# Mutations in a nanobody directed at a HemN C-terminal domain

The starting design was a 125-residue nanobody modelled against a HemN C-terminal domain-containing protein from Chloroflexota. All structures and binding outcomes described here were computed, not measured.

Target sequence: MNEKIGPELQLSETVILGLRLSEGIEAVEIQRRFGIDLLRQYRQQVAEAVSLGLLECAGSRIRLTRKGRLLGNEVFWRFLPE

Starting nanobody: DVQLVESGGGLVNPGGSLRLSCAASGRTSSINIMGWFRQAPGKEREFVVAILVSGFTLDAVSLEGRFTISRDNAKNTVYLQINSLRPEDTAVYYCASSLSRRYRRTPLADFYQYWGQGTLVTVSS

Computed backbone of the complex, before any changes:
């Protein structure tokens, strides 16, 4: 397989792996590591997942709800590159 | 100019397990996604599971985690582990590869350029 992973996929996977952790992912840390405002980049995806009860936001931190952990892939595919 | 060869299909009892293999040859360094699809008699081909270039995997939610993909890059081979087999899992299983980087389209069969001939899995009733 191709051994080079592009930056768009790297960002997506970092977000997904972070959401699998109980503490979730901190948007400030993504800005520091990637130079990207996570909550702006994925604004629609985050808003939709929050409206479905799958994610929650506390300031700049996002994490899966209990429902989101049960339905993990319903959240994760939204962050893959188009 | 990618060739895919599946193996490992056969007859199994309900509740059993089976491991399928898919060996890739040719322009394997251009492959970004490898996946498994299946087609039951009289049904459309459906997505089962895939592995991305990074090692990240995506599976069909309807299959309840019973299907796991893994890979051996040294052999250019991916494996499909099928557990807790049910009669409705009876199908021809196809390996497919995509050279595309549009990873959100991973579950879509039309996005795969190269396909194997398939291997039949029959689960007795």
């Amino acid at each position: 397989m191709n051994e080079k992973i592009g930056p768009e996929l790297q960002l997506s996977e970092t977000v997904i792996l972070g959401l699998r952790l109980s503490e979730g992912i901190e948007a400030v840390e993504i800005q520091r590591r990637f130079g990207i405002d996570l909550l702006r980049q994925y604004r629609q995806q985050v808003a939709e997942a929050v409206s479905l009860g799958l994610l929650e936001c506390a300031g700049s931190r996002i994490r899966l709800t209990r429902k989101g952990r049960l339905l993990g892939n319903e959240v994760f595919w939204r962050f893959l590159p188009e | 100019d990618v060739q895919l060869v599946e193996s490992g299909g056969g007859l199994v009892n309900p509740g059993g397990s089976l491991r399928l293999s898919c060996a890739a040859s040719g322009r394997t360094s251009s492959i970004n996604i490898m996946g498994w699809f299946r087609q039951a008699p009289g049904k459309e081909r459906e997505f089962v599971v895939a592995i991305l270039v990074s090692g990240f995997t995506l599976d069909a939610v309807s299959l309840e985690g019973r299907f796991t993909i893994s890979r051996d890059n040294a052999k250019n081979t991916v494996y499909l582990q099928i557990n807790s087999l049910r009669p409705e899992d009876t199908a021809v299983y196809y390996c497919a590869s995509s050279l595309s980087r549009r990873y959100r389209r991973t579950p879509l069969a039309d996005f795969y350029q190269y396909w194997g001939q398939g291997t039949l899995v029959t689960v007795s009733s």

Residues are numbered sequentially along each chain, without an antibody numbering scheme. CDR1 lay along the target's N-terminus, CDR2 reached its helical residues Glu13, Ile16 and Asn73, and CDR3 held its Trp77 and C-terminal tail. Each round mutated the best nanobody so far, termed the reference.

## Round 1: Phe56Leu and Thr106His

Phe56 in CDR2 rested against the target's Glu13 and Ile16, while Thr106 in CDR3 had no steady partner. The predicted effect of the pair on binding was a large improvement, and the variant became the reference. Leu56 met the target's Ile16 and Leu17, and His106 hydrogen-bonded to its Asn73. A closer hydrophobic fit and the new polar contact may both have helped.

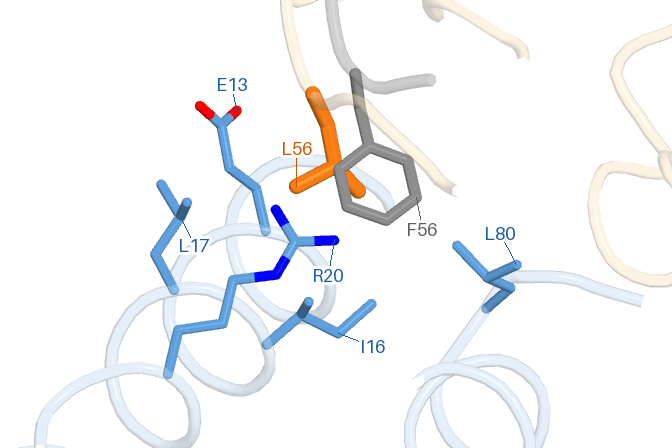
Phe56Leu near the target's Glu13, Ile16 and Leu17, with the old side chain gray, the new one orange and target residues blue. Here and below, any dashes link polar atoms that lie close in one sampled model; only those that persist from model to model count as bonds in the text.

## Round 2: Ser54Asn and Arg104Glu

Ser54 in CDR2 touched the target's Ile5. Arg104 in CDR3 lay against its Trp77 and Leu80, hydrogen-bonded to the backbone of Arg78, Leu80 and Pro81, and formed a salt bridge with Glu82. Predicted binding by the variant trailed far behind that of the reference. No reliable pose emerged. Glu104 may have repelled the target's acidic C-terminus, although Asn54 could equally have been responsible.

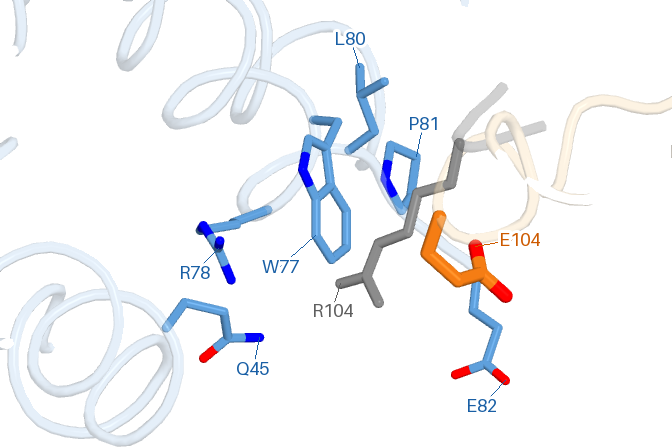
Arg104Glu near the target's Trp77, Arg78, Leu80 and Glu82.

## Round 3: Asn32Glu

Asn32 in CDR1 only grazed the target's Lys4. Set against the reference, the variant was a weaker predicted binder. Glu32 hydrogen-bonded to the target's Asn2, and the nanobody's Ser29 lost its bond to Lys4. This exchange did not clearly explain the decline.

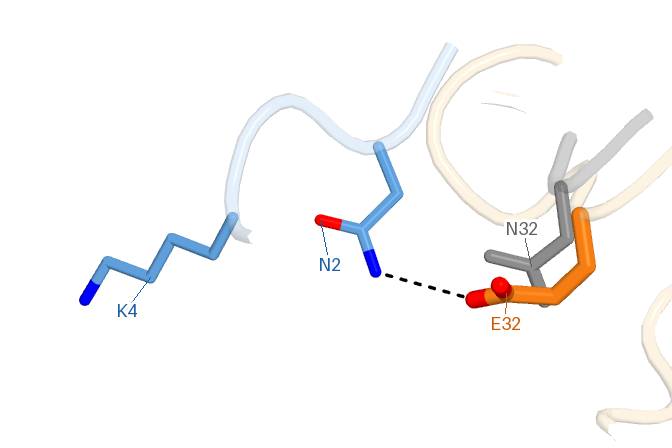
Asn32Glu near the target's Asn2 and Lys4.

## Round 4: His106Phe

His106 hydrogen-bonded to the target's Asn73. Incorporating phenylalanine was predicted to reduce affinity. Phe106 leaned on the target's Leu80, while the nanobody's Leu58 lost contact with both Asn73 and Leu80. A ring unable to hydrogen-bond was apparently a poor substitute.

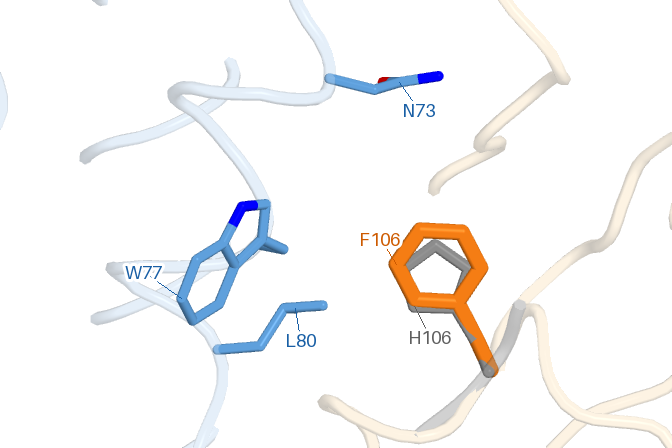
His106Phe near the target's Asn73, Trp77 and Leu80.

## Round 5: Arg104Gln

Arg104 gripped the target's tail and paired with its Glu82. Following mutation to glutamine, the target was expected to be bound better, and this variant became the reference. Gln104 gave up the salt bridge but kept the packing and the hydrogen bonds to the target's backbone. Those bonds, which a neutral amide can supply, seemed to matter more than positive charge.

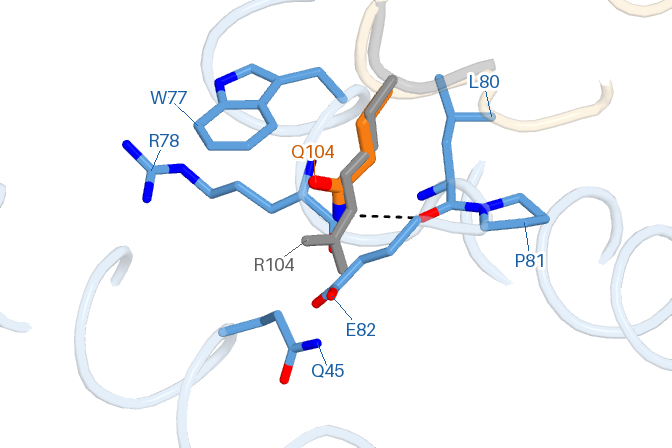
Arg104Gln near the target's Trp77, Arg78, Leu80 and Glu82.

## Round 6: Asn32Ala and Val53Leu

Asn32 now hydrogen-bonded to the target's Asn2, which Val53 in CDR2 also touched. The calculations pointed to a severe impairment of binding. The complex could not be modelled with confidence. The missing amide, the bulkier leucine or both may have unsettled contact with the target's N-terminus.

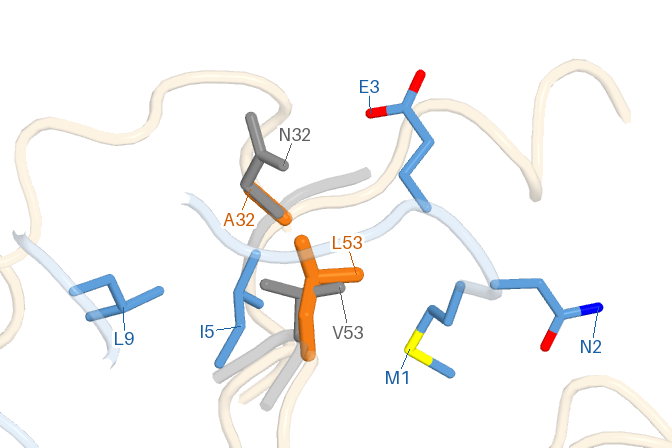
Val53Leu and Asn32Ala near the target's Met1, Asn2 and Ile5.

## Round 7: Ser54Ile

Ser54 touched the target's Ile5 and hydrogen-bonded to its Glu13. The predicted effect of isoleucine was a large reduction in binding, with no dependable pose. A branched hydrophobic side chain probably crowded the site and left the target's carboxylate without its partner.

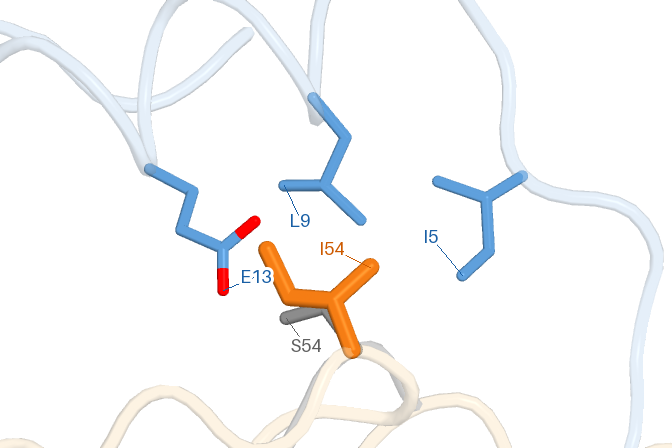
Ser54Ile near the target's Ile5, Leu9 and Glu13.

## Round 8: Val53Ile and His106Leu

Val53 sat against the target's Asn2, and His106 bonded to its Asn73. Modelled binding fell far short of that of the reference, and the nanobody found no convincing placement. Leucine could not preserve the bond to Asn73, but this round alone could not apportion the loss.

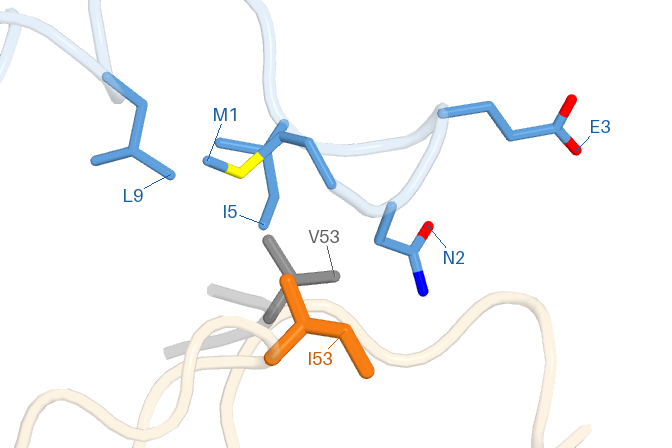
Val53Ile near the target's Met1, Asn2 and Ile5.

## Round 9: Val53Ile

Val53, beside the target's Asn2, was next mutated alone. The variant was predicted to be a roughly equivalent binder, and the reference was retained. Ile53 kept the Asn2 contact, although some CDR1 contacts lapsed. This tolerance implicated His106Leu, alone or in combination, in the preceding loss.

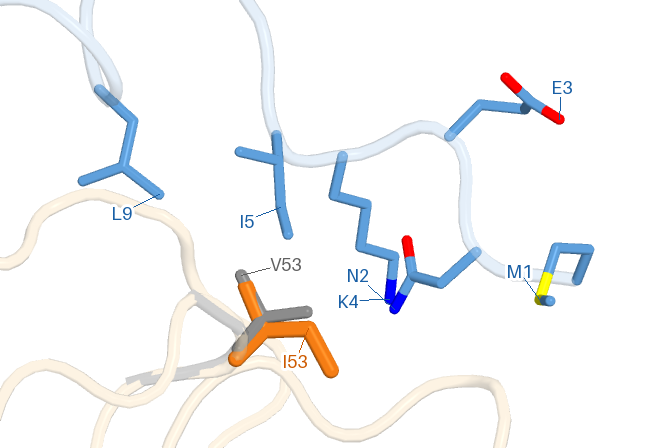
Val53Ile near the target's Asn2, Lys4 and Ile5.

## Round 10: Val53Leu and Tyr103Val

Val53 contacted the target's Asn2. Tyr103 in CDR3 nestled against its Leu9, Leu80 and Pro81, with a main-chain hydrogen bond to Pro81. Incorporating both mutations was predicted to reduce affinity sharply. Leu53 merely brushed the target's Ile5, and Val103 retained only Leu80. Valine was probably too short to bridge helix and tail, though Leu53 may have contributed.

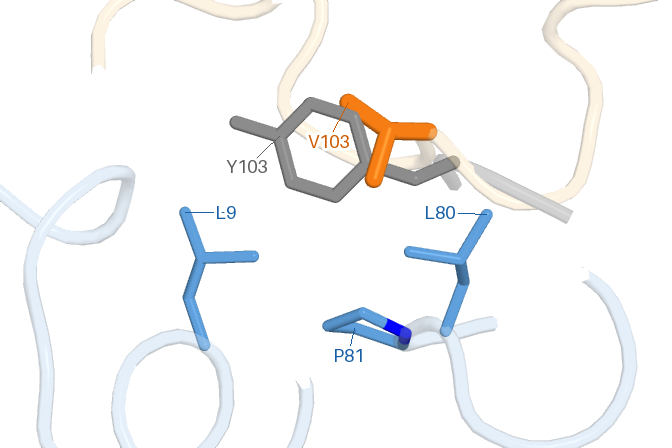
Tyr103Val near the target's Leu9, Leu80 and Pro81.

## Round 11: Leu56Tyr

Leu56 lay against the target's Ile16 and Leu17. With tyrosine there, the target was expected to be bound worse than by the reference. Tyr56 kept only Ile16, and the nanobody's Thr57, Leu58 and Val61 lost contacts with the target's Arg20, Asn73 and Leu71, respectively. The ring may have displaced this stretch, consistent with the phenylalanine's earlier replacement.

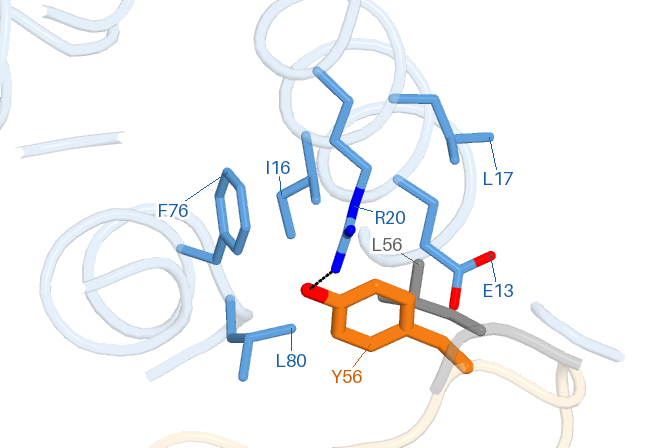
Leu56Tyr near the target's Ile16, Leu17 and Arg20.

## Round 12: Ser29Tyr

Ser29 in CDR1 shared a main-chain hydrogen bond with the target's Asn2. The computed verdict on tyrosine was an impairment of binding. Tyr29 kept the same bond, so the contacts offered no explanation.

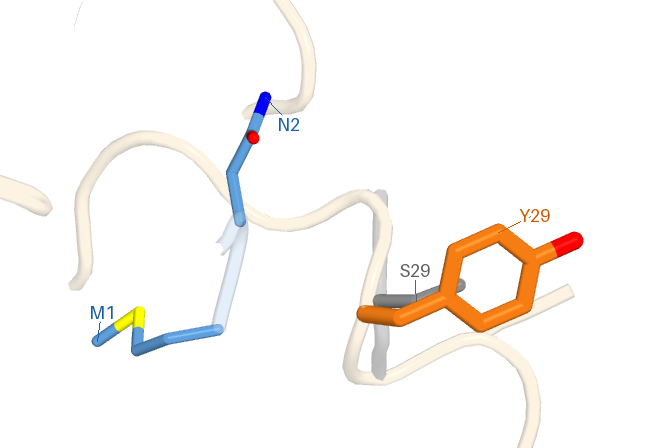
Ser29Tyr near the target's Met1 and Asn2.

## Round 13: Pro107Met

Pro107 in CDR3 made no lasting contact with the target. The predicted effect of methionine on binding was an improvement, and the variant became the reference. Met107 reached the target's Trp77, while CDR1 shifted from its Met1 and Asn2 towards Lys4. The flexible, nonpolar side chain plausibly helped by covering the indole ring.

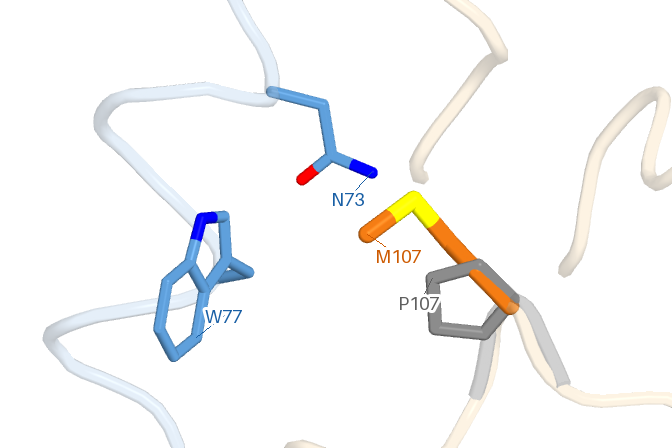
Pro107Met near the target's Asn73 and Trp77.

## Round 14: Leu52Pro

Leu52 in CDR2 made only glancing contact with the target's Leu9 and Leu80. Predicted binding by the proline variant lagged far behind that of the reference. Pro52 just reached the target's Met1, and the nanobody's Ser29, Ile31 and Val53 all lost Lys4. Proline, which restricts the backbone and lacks an amide hydrogen, probably distorted the loop.

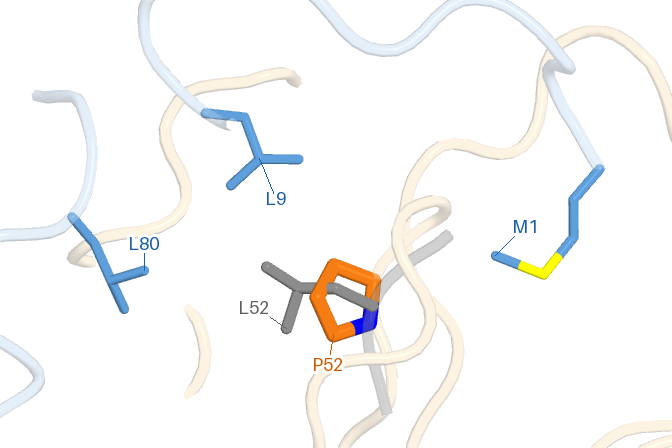
Leu52Pro near the target's Met1, Leu9 and Leu80.

## Round 15: Leu58Ile

Leu58 in CDR2 touched the target's Asn73 and Leu80. Set against the reference, the isoleucine variant was a weaker binder in the model. Ile58 kept both partners, leaving the decline unexplained, although branching nearer the backbone may have fitted less well.

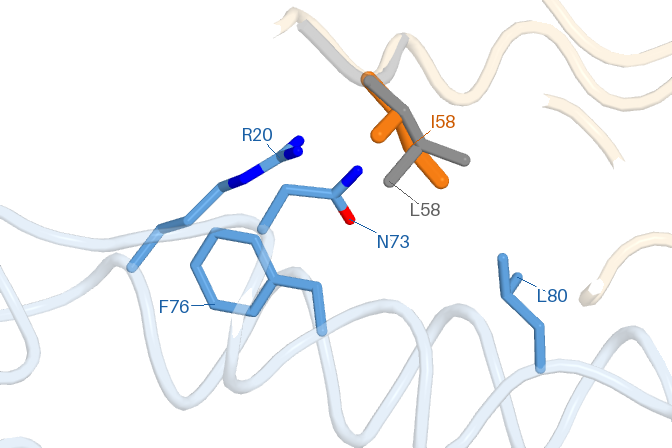
Leu58Ile near the target's Asn73, Phe76 and Leu80.

## Round 16: Ser54Met

Ser54 contacted the target's Ile5 and hydrogen-bonded to its Glu13. Incorporating methionine was predicted to reduce affinity. Met54 touched both residues but lost the hydrogen bond, and contacts with the target's Lys4 disappeared. Flexibility may explain why it cost less than isoleucine.

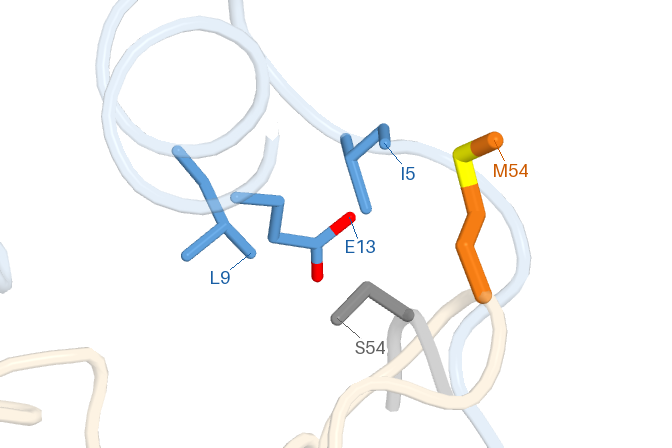
Ser54Met near the target's Ile5, Leu9 and Glu13.

## The final design and the target's preferences

The best design came from round 13 and carried Phe56Leu, Arg104Gln, Thr106His and Pro107Met. It had a confidently modelled interface and was predicted to bind far better than the starting nanobody.

Final nanobody: DVQLVESGGGLVNPGGSLRLSCAASGRTSSINIMGWFRQAPGKEREFVVAILVSGLTLDAVSLEGRFTISRDNAKNTVYLQINSLRPEDTAVYYCASSLSRRYQRHMLADFYQYWGQGTLVTVSS

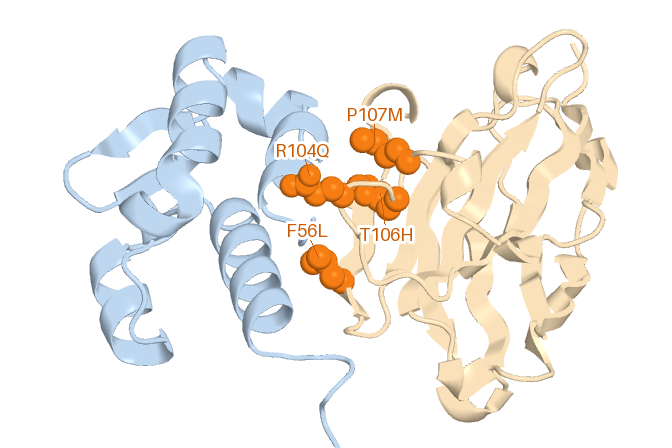
The whole final complex, with the target pale blue, the nanobody pale orange and the mutated side chains as orange spheres.

The predictions favored an interface carried by CDR2 and CDR3. In CDR2, they favored a small hydrogen-bonding serine at position 54 for the target's Glu13, leucine at 56 for its Ile16 and Leu17, and leucine at 58 for its Asn73 and Leu80. Position 53 accepted valine or isoleucine. In CDR3, the preferred design had tyrosine at 103 spanning the target's Leu9 and Pro81, neutral glutamine at 104 bonding to the tail's backbone, histidine at 106 for Asn73, and methionine at 107 against Trp77.

The predictions argued against proline at 52, larger side chains at 54, aromatic rings at 56, isoleucine at 58 and purely hydrophobic residues at 106, as well as tyrosine at 29 and glutamate at 32. Alanine at 32, leucine at 53, valine at 103 and glutamate at 104 appeared only in unfavorable pairs, so the case against each was less certain.